# Nanobody recognition of Mb3439c

The target is the HTH-type transcriptional regulator Mb3439c from Mycobacterium bovis.

Target sequence: MTTRPATDRRKMPTGREEVAAAILQAATDLFAERGPAATSIRDIAARSKVNHGLVFRHFGTKDQLVGAVLDHLGTKLTRLLHSEAPADIIERALDRHGRVLARALLDGYPVGQLQQRFPNVAELLDAVRPRYDSDLGARLAVAHALALQFGWRLFAPMLRSATGIDELTGDELRLSVNDAVARILEPH

Starting nanobody, numbered sequentially rather than by an antibody scheme: QVQLVESGGGVVQPGRSLRLSCAASGFTVIYLYEGWYRQAPGKQRELVARIRHKTGTTNYADSVKGRFTISRDNSKNTMYLQMNSLKPEDTAVYYCAARQYFFFMYDFTYWGQGTQVTVSS

Predicted starting complex, target first:
């Protein structure tokens, strides 16, 4: 008699919403671990304990699933930002979202076309737009601010070493980056 | 540079009221929440009141609940703390604070310089 180890025998999802949630969780975990290119629909089905056809029925193609994972991560981040969640919880969510996003981009997925919702970007645009004479000016400022933030989140160890600022504390760096973002967002 | 400036502190008798103000200057895009903290001599800084920017949801320390009210005037970018029925144990330096977050960035808390509140007969 062959059975899976007890730690691998989680209760199978049975309802429509439970199945979708299990697939999203498995895809999110695998995309964070090894990226979308190295993750098959079959891998996701196995991890979520649903059959391969159910992944396709719920989310369609792998491209569509990548988009759904990114929408899911963005929604969770927005909820955490608007809650009183501890800073370490928010930072882990930021790292996870940033990592999946970066891997999807490097794997060649058209993230900007696949992701349906950008709620955090929309909030920043709404806050910045009244200060600008043109909508394009506001959108460019937000794009530049986001590019700086992505750069620091993804490349901080290299940037610190290359510029000789390894001795700054985390708080000192955060203050400096937040000040730079604020300057980018101010109209000229 | 974001700057928070408190005002409205002073010396008052027990049972009287004070209203503290916290004016923000510089570019303030999105705050997660804002609040008042206080530090009495020989004690650690403690939360007094907090207001979440988006929803207006408020939290109060048990010691001030029912006596203090936090509010915000978005048009003036100013937060207030109405302190009624003041007691000697409310004597402290009061600090305003704002937790700001930009997308994909570390969050950060900005602090004001503090304003003294003294409650004595």
């Amino acid at each position: 008699m062959t059975t899976r180890p007890a730690t691998d025998r989680r209760k199978m999802p049975t309802g429509r919403e439970e199945v979708a949630a299990a697939i999203l969780q498995a895809a999110t975990d695998l995309f964070a671990e090894r990226g979308p290119a190295a993750t098959s629909i079959r891998d996701i089905a196995a991890r979520s304990k649903v059959n391969h056809g159910l992944v396709f029925r719920h989310f369609g193609t792998k491209d569509q699933l990548v988009g759904a994972v990114l929408d899911h991560l963005g929604t969770k981040l927005t909820r955490l930002l608007h809650s009183e969640a501890p800073a370490d919880i928010i930072e882990r969510a930021l790292d996870r979202h940033g990592r999946v996003l970066a891997r999807a981009l490097l794997d060649g997925y058209p993230v900007g076309q696949l992701q349906q919702r950008f709620p955090n970007v929309a909030e920043l645009l709404d806050a910045v737009r009244p200060r600008y004479d043109s909508d394009l000016g506001a959108r460019l400022a937000v794009a530049h601010a986001l590019a700086l933030q992505f750069g620091w989140r993804l490349f901080a160890p290299m940037l610190r070493s290359a510029t000789g600022i390894d001795e700054l504390t985390g708080d000192e760096l955060r203050l400096s980056v937040n000040d730079a973002v604020a300057r980018i967002l101010e109209p000229h | 540079q974001v700057q928070l400036v408190e005002s409205g502190g002073g010396v008052v008798q027990p049972g009287r009221s004070l209203r503290l103000s916290c004016a923000a200057s510089g570019f303030t895009v999105i705050y997660l929440y804002e609040g008042w903290y206080r530090q009495a001599p020989g004690k650690q800084r403690e939360l007094v009141a907090r207001i979440r920017h988006k929803t207006g949801t408020t939290n109060y320390a048990d010691s001030v609940k029912g006596r203090f009210t936090i509010s915000r005037d978005n048009s003036k970018n100013t937060m207030y703390l109405q302190m009624n029925s003041l007691k000697p144990e409310d004597t402290a330096v009061y600090y305003c604070a704002a937790r700001q977050y930009f997308f994909f960035m570390y969050d950060f808390t900005y602090w004001g310089q503090g304003t003294q509140v003294t409650v004595s007969s």

All structures and binding effects described here are computed, not measured.

## The middle of CDR3

Trial 1 makes Y101N+M105S in CDR3 of the starting binder, which has no reliable pose from which to read contacts. The model estimates that the pair boosts binding, and this variant becomes the working design. A defined pose appears, with N101 against target L81 and the S105 backbone hydrogen-bonded to target Q149 and R153. Smaller side chains may let the loop approach these helices, though neither mutation is tested alone.

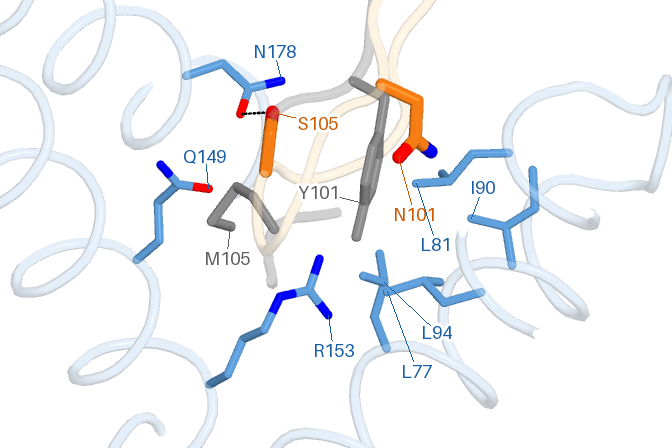
Y101N+M105S near target L81, Q149 and R153, with old side chains gray, new ones orange and target residues blue. Throughout, dashed lines are the polar contacts of just the one model drawn; the text follows the consensus of the predictions, so the two can differ.

Trial 2 makes F103N+S105D+Y110H in CDR3. F103 rests against target L77, H97 and N120, S105 bonds to target Q149 and R153, and Y110 grazes target L175 and N178. With these mutations in place, the binder is predicted to underperform the working design. Its pose becomes uncertain, perhaps because an aromatic contact is removed just as a charge enters a close-fitting site.

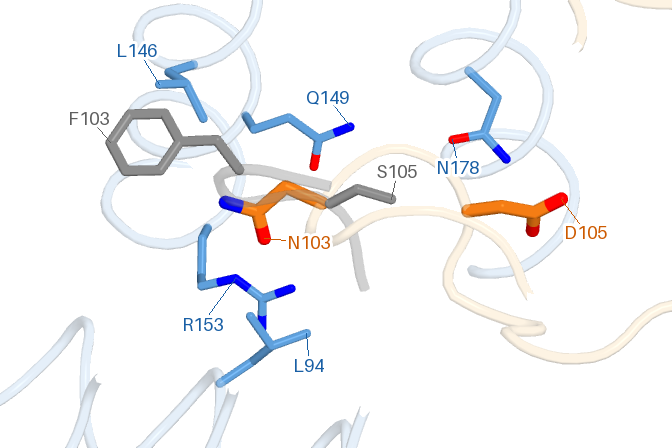
F103N+S105D near target L94, Q149 and R153, with the old binder laid onto the new pose.

Trial 3 makes R52E+F103G+D107V. In CDR2, R52 only brushes target H82 and E84. In CDR3, F103 touches target L77, H97 and N120, while D107 lies against target A87 and E91. By the model's reckoning, the variant is a stronger binder, and all three mutations are kept.

E52 hydrogen-bonds to target H82, and the G103 backbone to target N120. V107 keeps a backbone bond to target E91 and adds contact with target I90, while binder F104 gains target L94 and H97. Glycine may let the loop settle, and valine plausibly relieves repulsion between two acids.

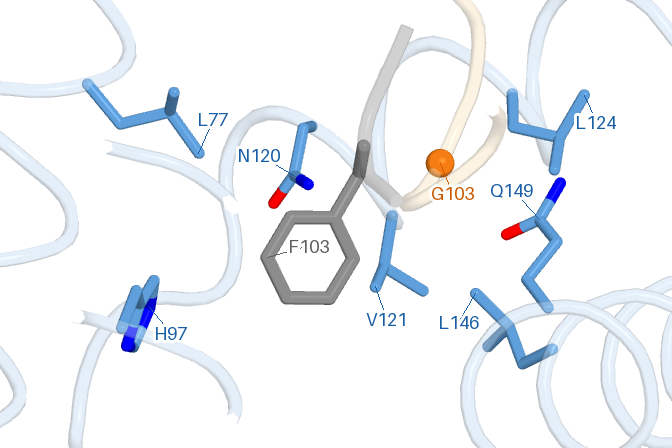
F103G beside target L77, H97 and N120.

Trial 4 makes I30H+R99Y+S105V. I30 in CDR1 touches target L124 and A127, R99 in CDR3 bonds to the backbone of target A85, and S105 now also bonds to target Q149 through its hydroxyl. With these mutations introduced, predicted affinity falls sharply. No dependable pose remains, so contacts cannot identify the cause, although branched valine might crowd the backbone bonds at position 105.

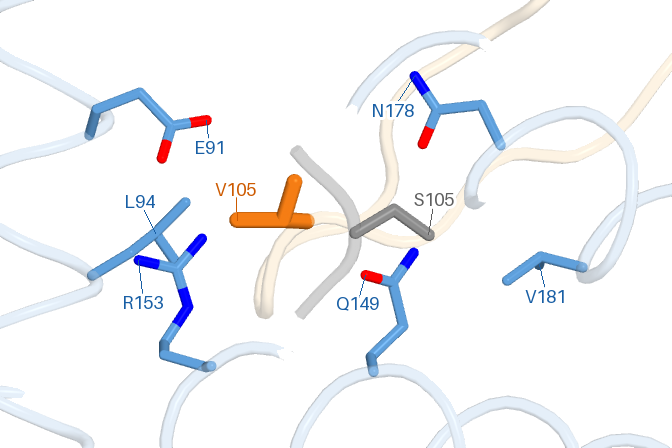
S105V among target Q149, R153 and N178.

## CDR2 and the flanks of CDR3

Trial 5 makes R50K+R99M+V107N. R50 in CDR2 forms a salt bridge with target E84, R99 bonds to target A85, and V107 sits against target A87, I90 and E91. Once the mutations are introduced, the modelled interaction weakens. The pose shifts, and although K50 keeps the salt bridge, M99 offers only nonpolar contact with target L81 and I90. N107 moves to target L81, losing the backbone bond to target E91. The lost bonds on both flanks of CDR3 are the likely cost.

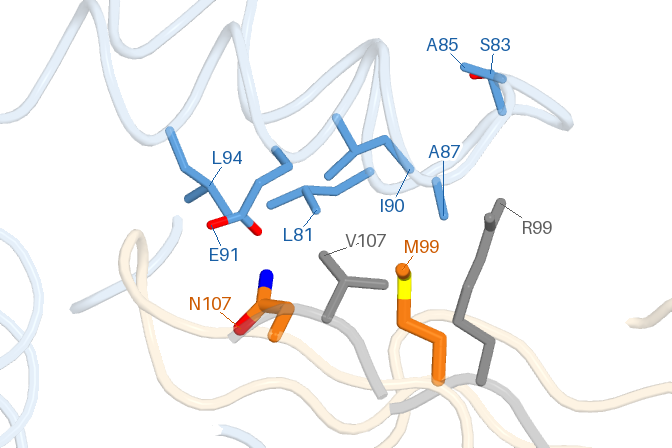
R99M+V107N near target L81, A85, I90 and E91.

Trial 6 makes S105A+F108T in CDR3, replacing the hydroxyl that bonds to target Q149 and a ring that touches target L175. Introduced into the binder, the pair gives a predicted affinity that is roughly conserved, and it is not kept. A105 retains both backbone bonds, while T108 still touches target L175 and adds a hydrogen bond to target N178. The serine hydroxyl appears dispensable, unless new bonds mask its loss.

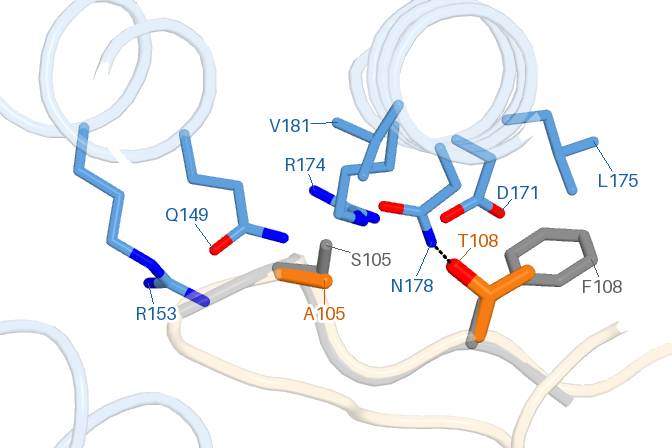
S105A+F108T near target Q149, R153, L175 and N178.

Trial 7 makes R50K+N59H+S105T. R50 and N59 in CDR2 both bond to target E84, and S105 nestles against target Q149. The model estimates that these mutations diminish binding. K50 preserves the salt bridge and T105 the hydrogen bonds, but H59 has no lasting contact. Either that lost bond or threonine's extra methyl group could be responsible.

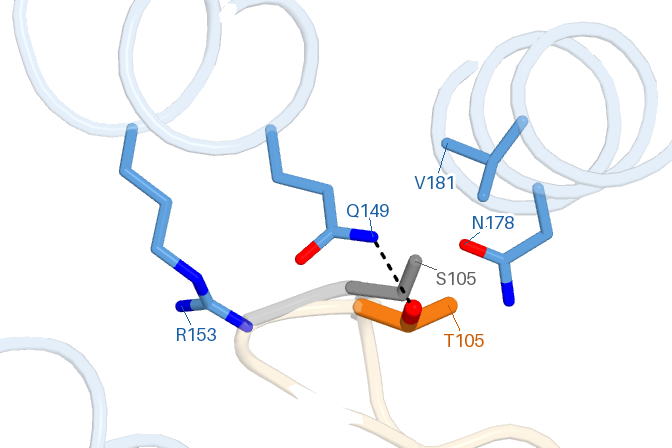
S105T beside target Q149, R153 and N178.

## The aromatic stretch of CDR3

Trial 8 makes G103Y+S105Y+Y106R. The backbones of G103 and S105 bond to target N120, Q149 and R153, and Y106 lies across target W152, R153, R174 and V177. With these mutations in place, the binder is expected to fall far short of the working design. It cannot be placed with confidence. The added rings may crowd the loop, and R106 may be repelled by the target's arginines.

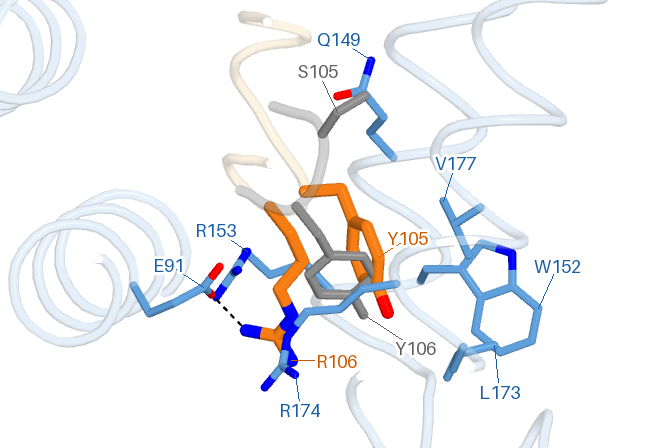
S105Y+Y106R near target W152, R153, R174 and V177.

Trial 9 makes I30K+F102Y. I30 touches target L124 and A127, and F102 occupies a hydrophobic patch formed by target L124, V181 and L185. By the model's reckoning, the variant is about as good a binder as the working design, which stays unchanged. K30 makes no stable contact, while Y102 keeps the patch and adds target A182. Both mutations may be neutral, or a gain may cancel a loss.

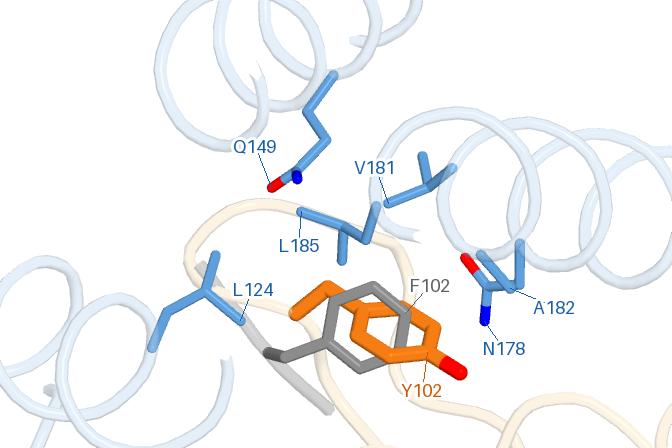
F102Y beside target L124, V181, A182 and L185.

Trial 10 makes R50K+K54N+F104M. In CDR2, R50 and K54 form salt bridges with target E84 and E123, respectively, while F104 sits among target L94, H97, Q149 and F150. With the three introduced, computed affinity holds about steady, and none is kept. K50 retains its bridge, and N54 bonds instead to the backbone of target E123. M104 keeps the ring's contacts and adds target L146, suggesting that this pocket also accepts a flexible hydrophobic chain.

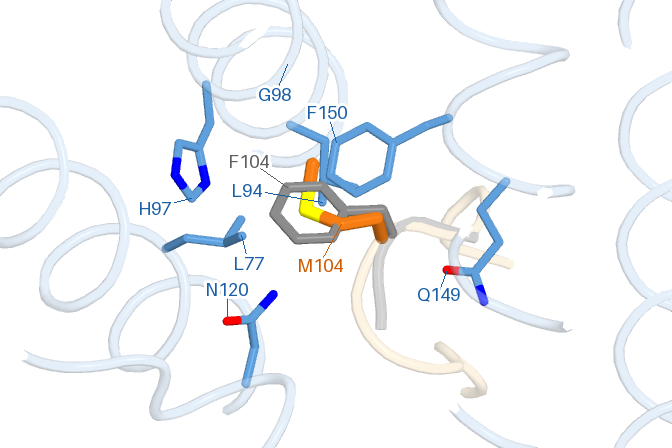
F104M among target L94, H97, Q149 and F150.

Trial 11 makes G103V+F104L+S105W, altering the residue in that pocket and its neighbours, whose backbones bond to target N120, Q149 and R153. Once these are introduced, the predicted interaction weakens. In a shifted pose, V103 touches target N120 without the backbone bond, and L104 no longer reaches target L94 or H97. W105 spreads onto target W152, R174 and V177, but its broad contact apparently cannot offset the disturbed fit.

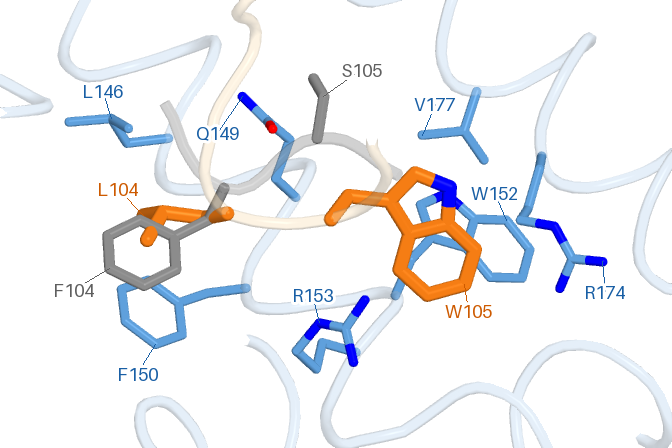
F104L+S105W near target Q149, F150, W152 and R153.

Trial 12 makes R50Y+F102N, replacing the arginine paired with target E84 and the ring on target L124, V181 and L185. Introduced into the binder, the pair compromises predicted affinity. Y50 touches target E84 but cannot form a salt bridge. N102 gains a hydrogen bond to target N178 but loses both leucines. One neutral polar bond is probably poor compensation for a charge pair and hydrophobic burial.

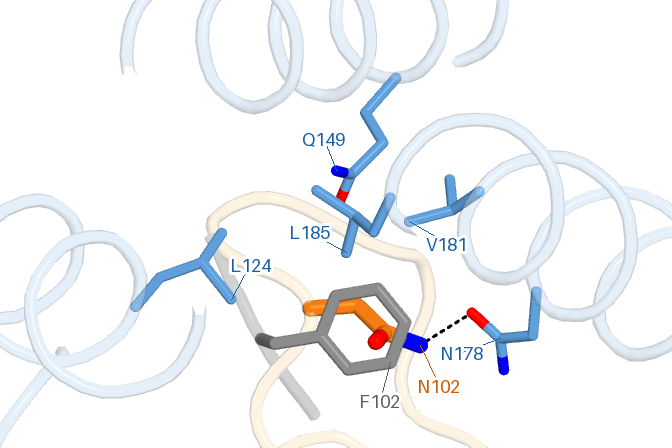
F102N near target L124, N178, V181 and L185.

## CDR1 and the neighbouring loops

Trial 13 makes L32I+K54S+F102Y, still on the design from trial 3. L32 in CDR1 touches target L81, K54 meets target H82 and E123, and F102 fills its hydrophobic patch. The model estimates that the combination boosts binding, and it becomes the working design.

I32 reaches both target L81 and H82, Y102 adds target A182, and S54 merely skims target E123. Binder Y37, in the framework, gains a hydrogen bond to target E84, and R50 gains one to the backbone of target H82. Since F102Y brings no net gain alongside I30K in trial 9, the closer fit around target H82 and E84 is a plausible contributor.

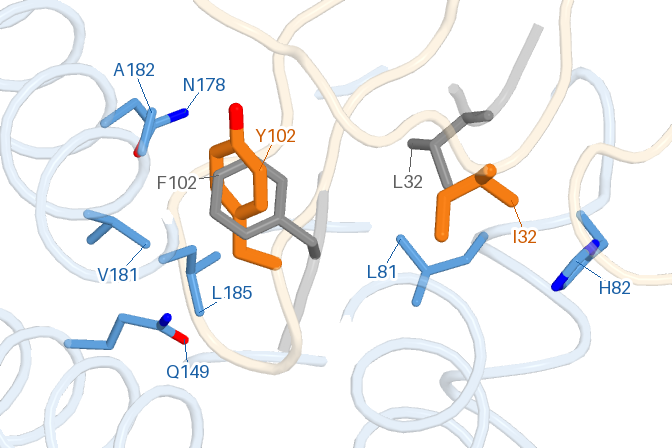
L32I+F102Y near target L81, H82, A182 and L185.

Trial 14 makes V29L+Y33F+T109N. V29 in CDR1 and T109 in CDR3 have no lasting contacts, whereas Y33 in CDR1 leans on target H82 and hydrogen-bonds to the backbone of target S83. With these mutations in place, the binder is predicted to underperform the working design by a wide margin. F33 stays in contact but lacks the bonding hydroxyl, and binder I32 and Y37 lose target L81 and E84, respectively. L29 meets target L185, and N109 grazes target A87. The missing hydroxyl is a likely cause, though it is not isolated.

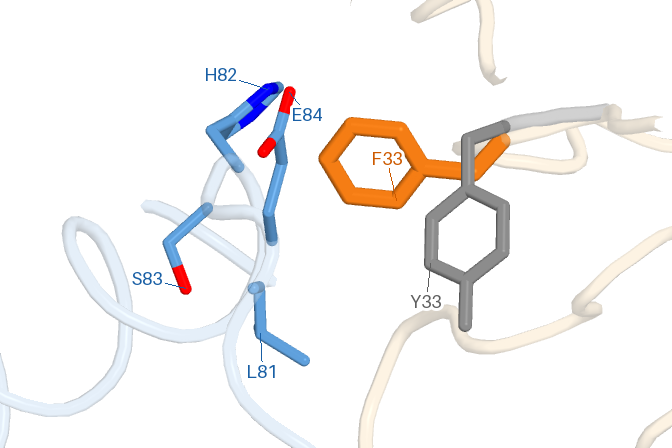
Y33F near target H82, S83 and E84, with the old binder laid onto the new pose.

Trial 15 makes N101G+Y102F+G103P in CDR3. N101 touches target L81, and the backbones of Y102 and G103 bond to target Q149 and N120, respectively. By the model's reckoning, the variant is a weaker binder than the working design. G101 loses its contact, F102 still touches target L124 and V181, and P103 rests on target N120 and V121. Both backbone bonds disappear, as does the one from S105 to target Q149. Proline, which is rigid and has no amide hydrogen, may distort the loop.

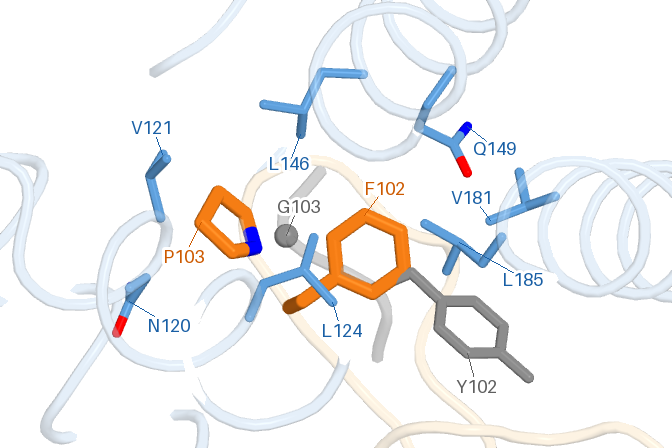
Y102F+G103P near target N120, V121, L124 and Q149.

Trial 16 makes V29L+I30G+T57S. I30 touches target A127, while neither V29 nor T57 in CDR2 has a stable partner. With these mutations introduced, predicted affinity rises, and all three are kept. L29 now lies against target L124 and A127, with G30 and S57 making no steady contact. Binder F27 and F104 regain target A182 and L94, respectively. Because V29L also appears in the much poorer variant of trial 14, its value may depend on context, with glycine perhaps letting the leucine turn toward this helix.

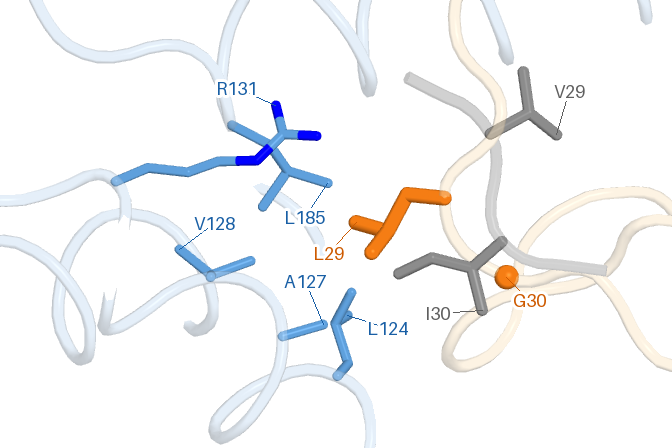
V29L+I30G near target L124 and A127, with the old binder laid onto the new pose.

## The interface as a whole

The best design comes from trial 16 and combines the mutations of trials 1, 3, 13 and 16. It has a confidently modelled interface and is predicted to bind far better than the starting nanobody.

Final sequence: QVQLVESGGGVVQPGRSLRLSCAASGFTLGYIYEGWYRQAPGKQRELVARIEHSTGSTNYADSVKGRFTISRDNSKNTMYLQMNSLKPEDTAVYYCAARQNYGFSYVFTYWGQGTQVTVSS

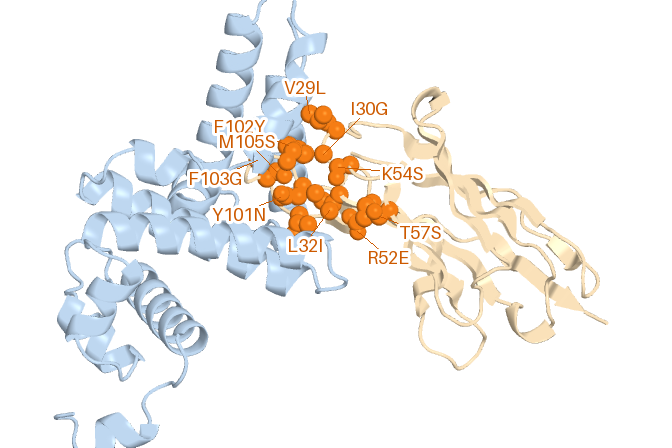
The final complex, with the target pale blue, the binder pale orange and side chains that differ from the start as orange spheres.

The predictions favor a CDR3 whose backbone, from binder position 102 to 107, hydrogen-bonds to target E91, N120, Q149, R153 and N178. Glycine at 103 and serine or alanine at 105 appear to suit this arrangement. Around them, the favored binders carry an aromatic ring at 102, phenylalanine or methionine at 104, tyrosine at 106 and valine at 107.

Along target residues 81 to 85, the predictions favor polar partners on the binder: the hydroxyls of Y33 and Y37, a positive charge at 50, glutamate at 52 and arginine at 99. Binder I32 adds nonpolar contact there, and L29, next to a glycine, covers target L124 and A127.

Since the mutations come in groups, each preference is an inference. The designs predicted to bind less well suggest avoiding bulk or proline at binder position 103, anything larger than serine at 105, a small polar residue at 102, a positive charge at 106, and loss of the bonding groups at 33, 50 and 99.